Minibinder mutations against the Veillonella head decoration protein

An asparagine on a strand of the Veillonella head decoration protein offers a hydrogen bond amid leucine and valine side chains, and a 93-residue helical minibinder is modelled against this patch and the surrounding loops. All structures and binding outcomes here are computed predictions, not measurements.

Target sequence: MAIREVIQGVEYDGLLGGPEFPTLTKNVTVLSGTTLKRGTVVSKNSDGKYVAVTTVLGPAGIVADDVDASNGDTVGTIYISGRFNRENLIVPSEFKIADNEDKFEAANLYLTSIHA

Starting binder: SPAASARAIRRIRRIYRRNAAKYPGREKNVDKKLREVEGASDNKIMATAYRVLGSLEKDLPEELLKIAAAMLGSMSPKEARDFIRRLRRALKQ

Here is the predicted structure of the unmutated complex.
Amino acid sequence: MAIREVIQGVEYDGLLGGPEFPTLTKNVTVLSGTTLKRGTVVSKNSDGKYVAVTTVLGPAGIVADDVDASNGDTVGTIYISGRFNRENLIVPSEFKIADNEDKFEAANLYLTSIHA
Amino acid sequence: SPAASARAIRRIRRIYRRNAAKYPGREKNVDKKLREVEGASDNKIMATAYRVLGSLEKDLPEELLKIAAAMLGSMSPKEARDFIRRLRRALKQ
Repeated sequence: MAIREVIQGVEYDGLLGGPEFPTLTKNVTVLSGTTLKRGTVVSKNSDGKYVAVTTVLGPAGIVADDVDASNGDTVGTIYISGRFNRENLIVPSEFKIADNEDKFEAANLYLTSIHA
Repeated sequence: SPAASARAIRRIRRIYRRNAAKYPGREKNVDKKLREVEGASDNKIMATAYRVLGSLEKDLPEELLKIAAAMLGSMSPKEARDFIRRLRRALKQ
């Protein structure tokens, strides 16, 4: 059973879109060379390591906690299922969420919207 | 391996030639972006390579990009730099 971190009553950052669908996490290796913030969409490469999402690899998860892999491969925690507010996802500028929405659903990542 | 990389480059070149008419005028952007990967430091080159390949989705055939991404997954930084250099040269012919 994973121990969740309690953020002392402060409203959450809006990444999670609702409680109706189970949110599952997994510890994975994040590939050396980047720092990934919570909410970054990631892909799994052919060696089983995780990178910021690309269209060629497709979405495989969303970073749950900031991970700094700038100096080497680093274990991080990602969400592998759940409902997520698309407005709070972090993707590379060339990645269009709207053009890839079916790939998110195929990976058990169900996108919703937030209004102001 | 050197042999696997050579086979991947030959296959990529075949795919590129077969699809050349679909991507007119993209050669300079492709070359520029692959040079960015070649110039990355060892600790950033792998992440840079994946990002750059993803940014080329409108400049190169999807099949080509998937082969390149698959090859990168088992490479050291030195191997990846060599592969990207060979890829860039193959796409200029």

On binder helix 3, Y50 hydrogen bonds to that asparagine, target N45, and lies against target L31, V51 and L57. Along the same helix, M46, A47, S55 and E57 meet target L31, G33, E94 and T55, respectively. Binder loop residue N43 and helix 4 residues L65 and A70 complete the interface. Each mutant is compared with the baseline, the best design so far.

A69G, in binder helix 4, underperforms the starting design in silico. The alanine grazes target S46, V56 and L57, and the glycine mutant cannot be placed reliably on the target. Losing the methyl group may loosen the helix as well as these light contacts.

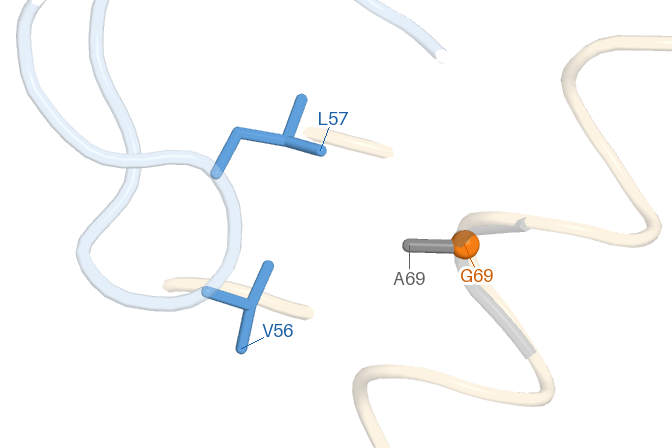
A69G laid onto the baseline pose near target V56 and L57, with the old side chain gray, the new residue orange and target residues blue. Each close-up shows one of several predicted models, with close polar atoms joined by dashes; the text goes by what most predictions agree on, which may be fewer bonds.

K66G gives a predicted loss. The lysine, also in helix 4, only brushes target V56, yet without it the binding mode becomes uncertain. So small a contact explains little, and glycine's flexibility within a helix is a plausible cause.

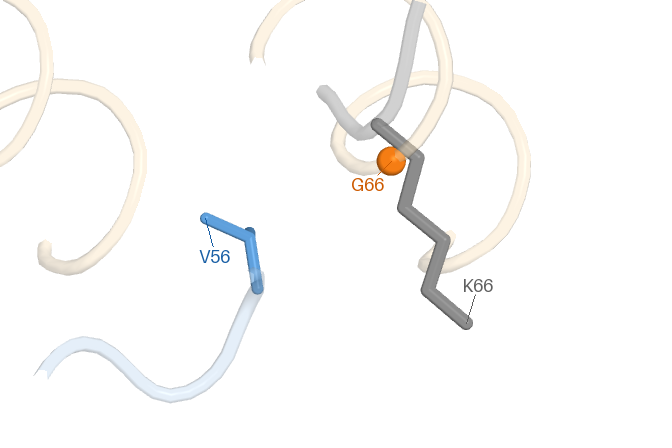
Binder K66G beside target V56.

P2S/K66N also underperforms. Binder P2, in helix 1, has no lasting contact with the target, K66 lies at the edge of target V56, and the mutant has no dependable placement. Asparagine, like glycine, favors helices less than lysine does, which would fit both results at position 66, although P2S may contribute.

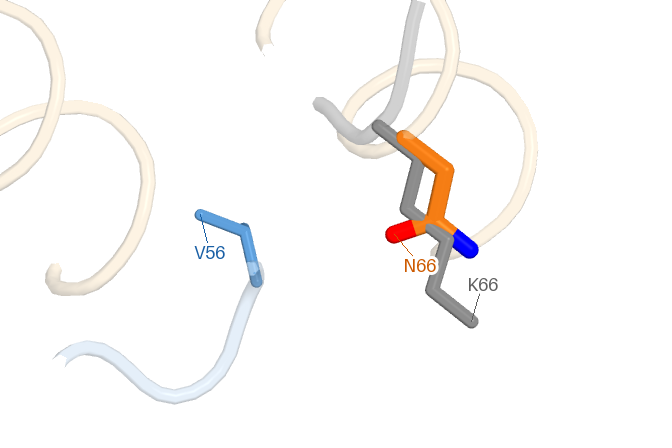
Binder K66N beside target V56.

For Y50R the prediction is a loss. The tyrosine ring covers target L31, V51 and L57 while the residue hydrogen bonds to target N45. With arginine, no convincing complex emerges. A flexible, charged side chain is probably a poor substitute for a flat ring on this largely nonpolar patch.

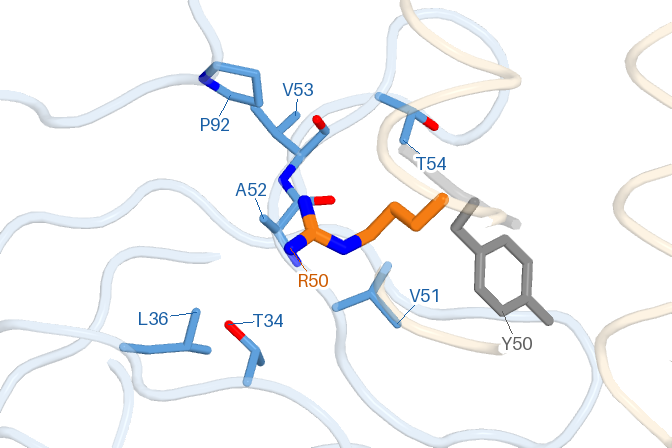
Y50R laid onto the baseline pose, with target T34, L36, V51, A52, V53, T54 and P92.

A70P underperforms the baseline in silico. The backbone of binder A70 hydrogen bonds to target S46, whereas the proline mutant cannot be positioned with confidence. Proline lacks an amide hydrogen and tends to bend helices, so it may distort the part of helix 4 that presents this bond.

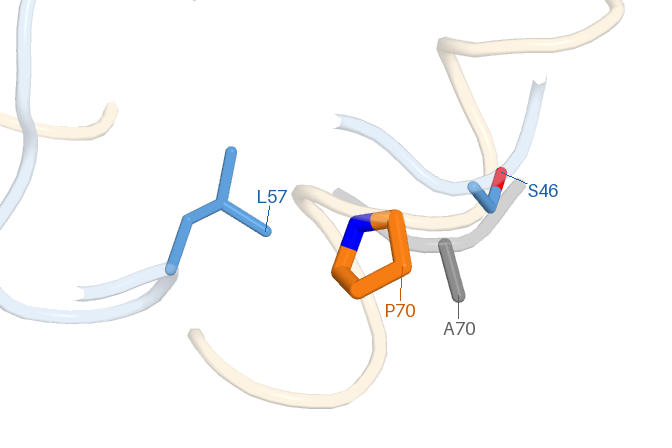
Binder A70P near target S46 and L57.

Y50A brings a predicted loss. A methyl group cannot span the target's L31, V51 and L57 or replace the tyrosine's bond to N45, and the mutant's placement is uncertain. Together with Y50R, this suggests that the site needs something tyrosine supplies and length alone does not, probably its ring, its hydroxyl or both.

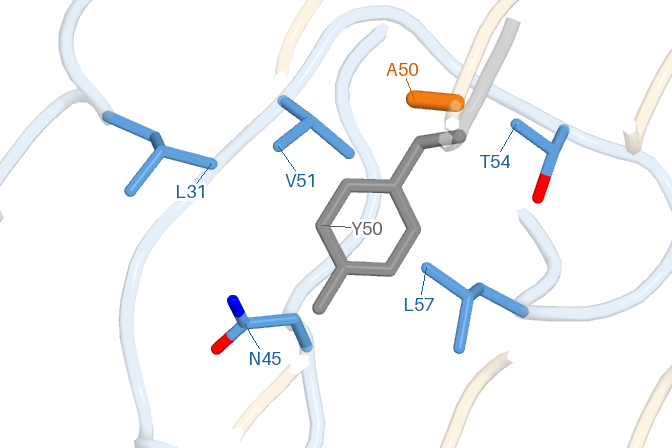
Y50A laid onto the baseline pose among target L31, N45, V51, T54 and L57.

N43M/L65Q underperforms in silico. Binder N43 hydrogen bonds through its backbone to target S32 and G33 and also bonds to the backbone of target S70, while binder L65 rests on target V56. The mutant yields no reliable complex. It makes a polar position greasy and a greasy one polar, and either change could be responsible.

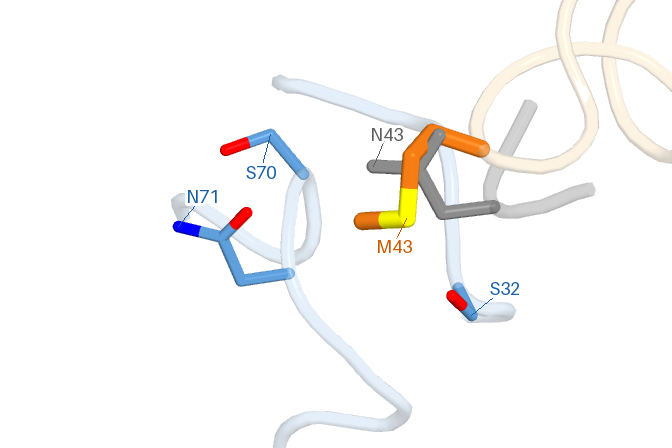
Binder N43M near target S32, S70 and N71.

S5A/S74G produces a large predicted gain and replaces the starting design as the baseline. Binder position 5, in helix 1, has no persistent target contact before or after. Loop residue S74 has none either, but G74 lightly touches target D47, which hardly accounts for so large an effect. Alanine may steady the helix and glycine may let the loop turn more easily, but their contributions cannot be separated.

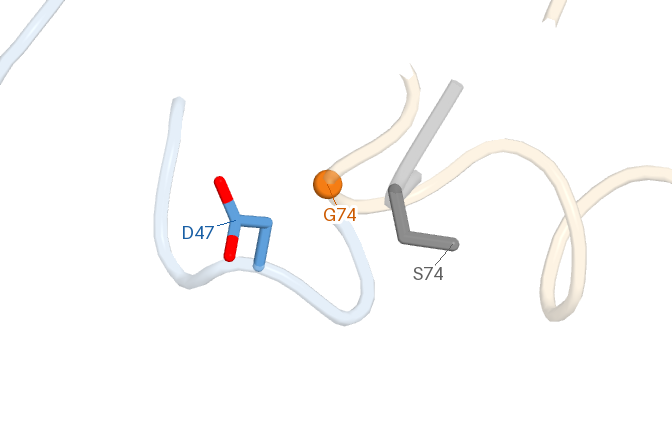
Binder S74G beside target D47.

N43D/Y50N underperforms the new baseline by a wide margin. The bonds from binder N43 to target S32, G33 and S70 and the Y50 contacts around target N45 give way to an uncertain binding mode. Asparagine can hydrogen bond but offers little nonpolar surface, consistent with the other losses at position 50. The new charge at position 43 may also matter.

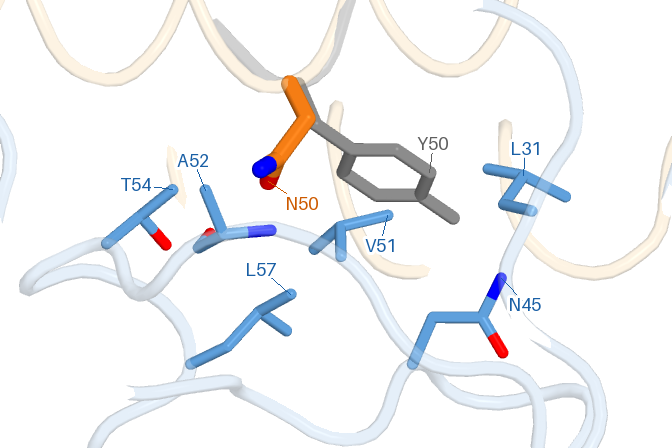
Y50N laid onto the baseline pose among target L31, N45, V51, A52, T54 and L57.

L64V outperforms the baseline in silico and is carried forward. Neither leucine nor valine at this helix 4 position keeps a contact with the target, so the interface contacts do not explain the gain. The smaller side chain might adjust how the helix sits against the rest of the binder.

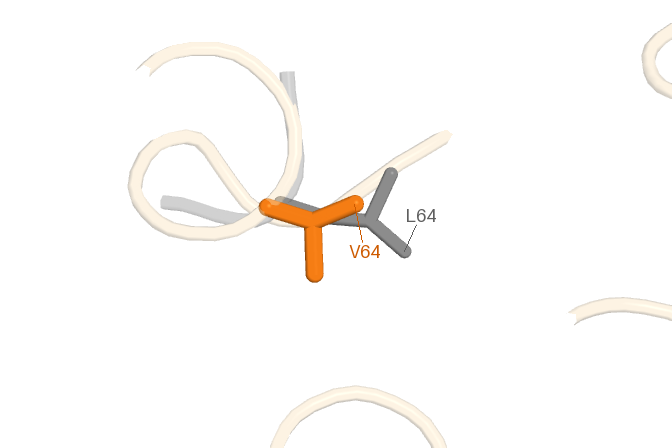
Binder L64V, with no target residue close enough to be drawn.

A70E adds a predicted gain and joins the baseline. The backbone hydrogen bond to target S46 persists, and the glutamate side chain finds no new partner. Unlike proline, glutamate is comfortable in a helix. Its advantage over alanine may come from charge or from better solvation at the rim of the interface, though no contact shows this.

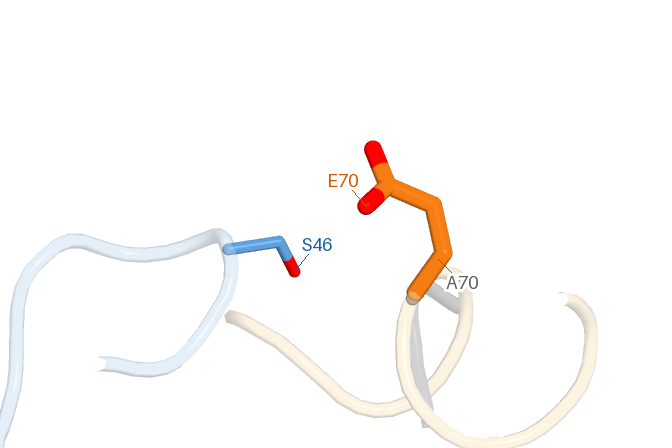
Binder A70E beside target S46.

With S55N, the predicted loss is large. Both serine and asparagine at this helix 3 position lie against target E94, so no missing contact explains the result. There may be room for a small hydroxyl next to that glutamate but not for a bulkier amide.

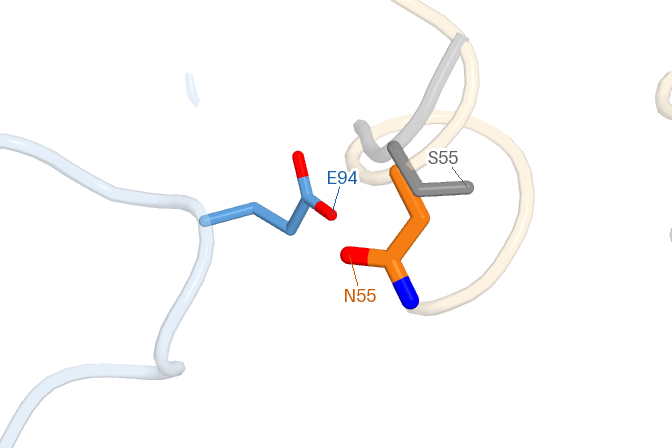
Binder S55N beside target E94.

L65K underperforms the baseline. Lysine still meets target V56, as leucine does, but binder E57 loses both its hydrogen bond and its packing with target T55. The new positive charge may draw E57 away or shift the neighboring helices. A preference for a nonpolar residue here would also fit the earlier mutant containing L65Q.

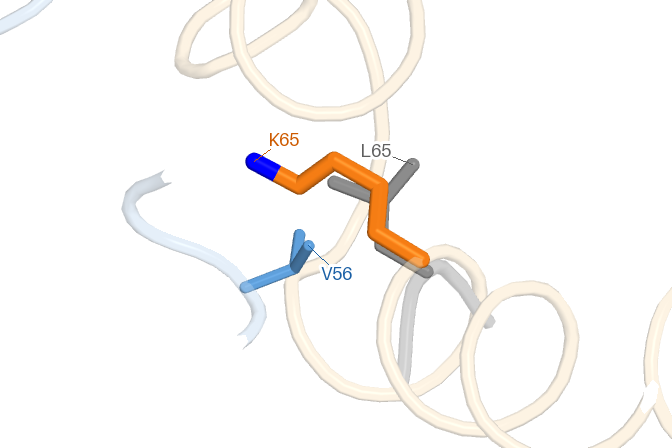
Binder L65K beside target V56.

N43K leaves the prediction essentially unchanged, and the baseline keeps asparagine. Lysine retains the backbone hydrogen bond to target S32, gives up the bonds to target G33 and S70, and forms one to target N71. The new bond may offset those lost, suggesting that these target loops accept more than one polar arrangement.

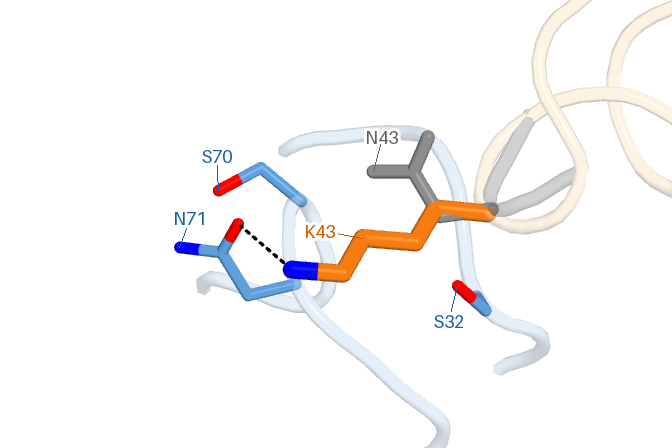
Binder N43K near target S32, S70 and N71.

M46W underperforms sharply in silico. Tryptophan contacts target L31 just as methionine does, so the partner is the same and the cause is not evident from contacts alone. Flexible methionine can probably mold itself to the leucine, whereas a rigid indole may crowd a spot shared with binder Y50, one turn along helix 3.

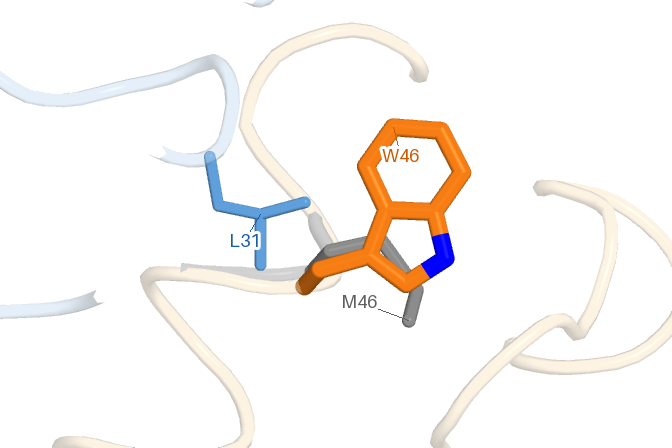
Binder M46W beside target L31.

A69S comes out about level with the baseline and is not kept. Serine skims target S46, V56 and L57 as alanine does, with no new hydrogen bond to the target. Given the loss with glycine in the starting design, this position seems to benefit from a small side chain, whether or not it carries a hydroxyl.

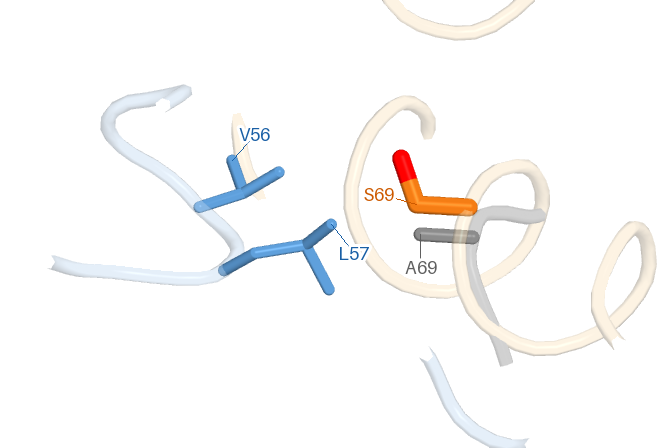
Binder A69S near target V56 and L57.

The best design overall is S5A/L64V/A70E/S74G, a large predicted gain over the start. Its interface is modelled with confidence and preserves the main contacts of the starting design.

Final binder: SPAAAARAIRRIRRIYRRNAAKYPGREKNVDKKLREVEGASDNKIMATAYRVLGSLEKDLPEEVLKIAAEMLGGMSPKEARDFIRRLRRALKQ

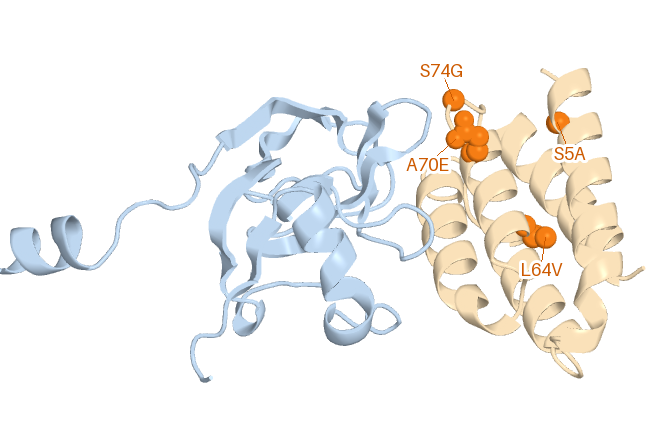
The final complex, with the target pale blue, the binder pale orange and side chains that differ from the start as orange spheres.

Against this target, the predictions favor a tyrosine at binder position 50, covering target L31, V51 and L57 and hydrogen bonding to target N45. Around it, they favor flexible methionine at 46 against target L31, small serine at 55 beside target E94, and nonpolar leucine at 65 on target V56, with binder E57 still bonded to target T55. Binder A47 stays against target G33, though no alternative is tested. Position 43 accepts asparagine or lysine for hydrogen bonding to the target's loops, 69 accepts alanine or serine, and 70 does best with glutamate, which preserves the backbone bond to target S46.

The predictions disfavor replacing binder Y50, enlarging 46 to tryptophan or 55 to asparagine, putting lysine at 65, and placing glycine or proline along the contact face of helix 4. The predicted gains come from keeping the central contacts intact while changing the rim and positions outside the interface, with valine at 64, glutamate at 70, and the pairing of alanine at 5 with glycine at 74.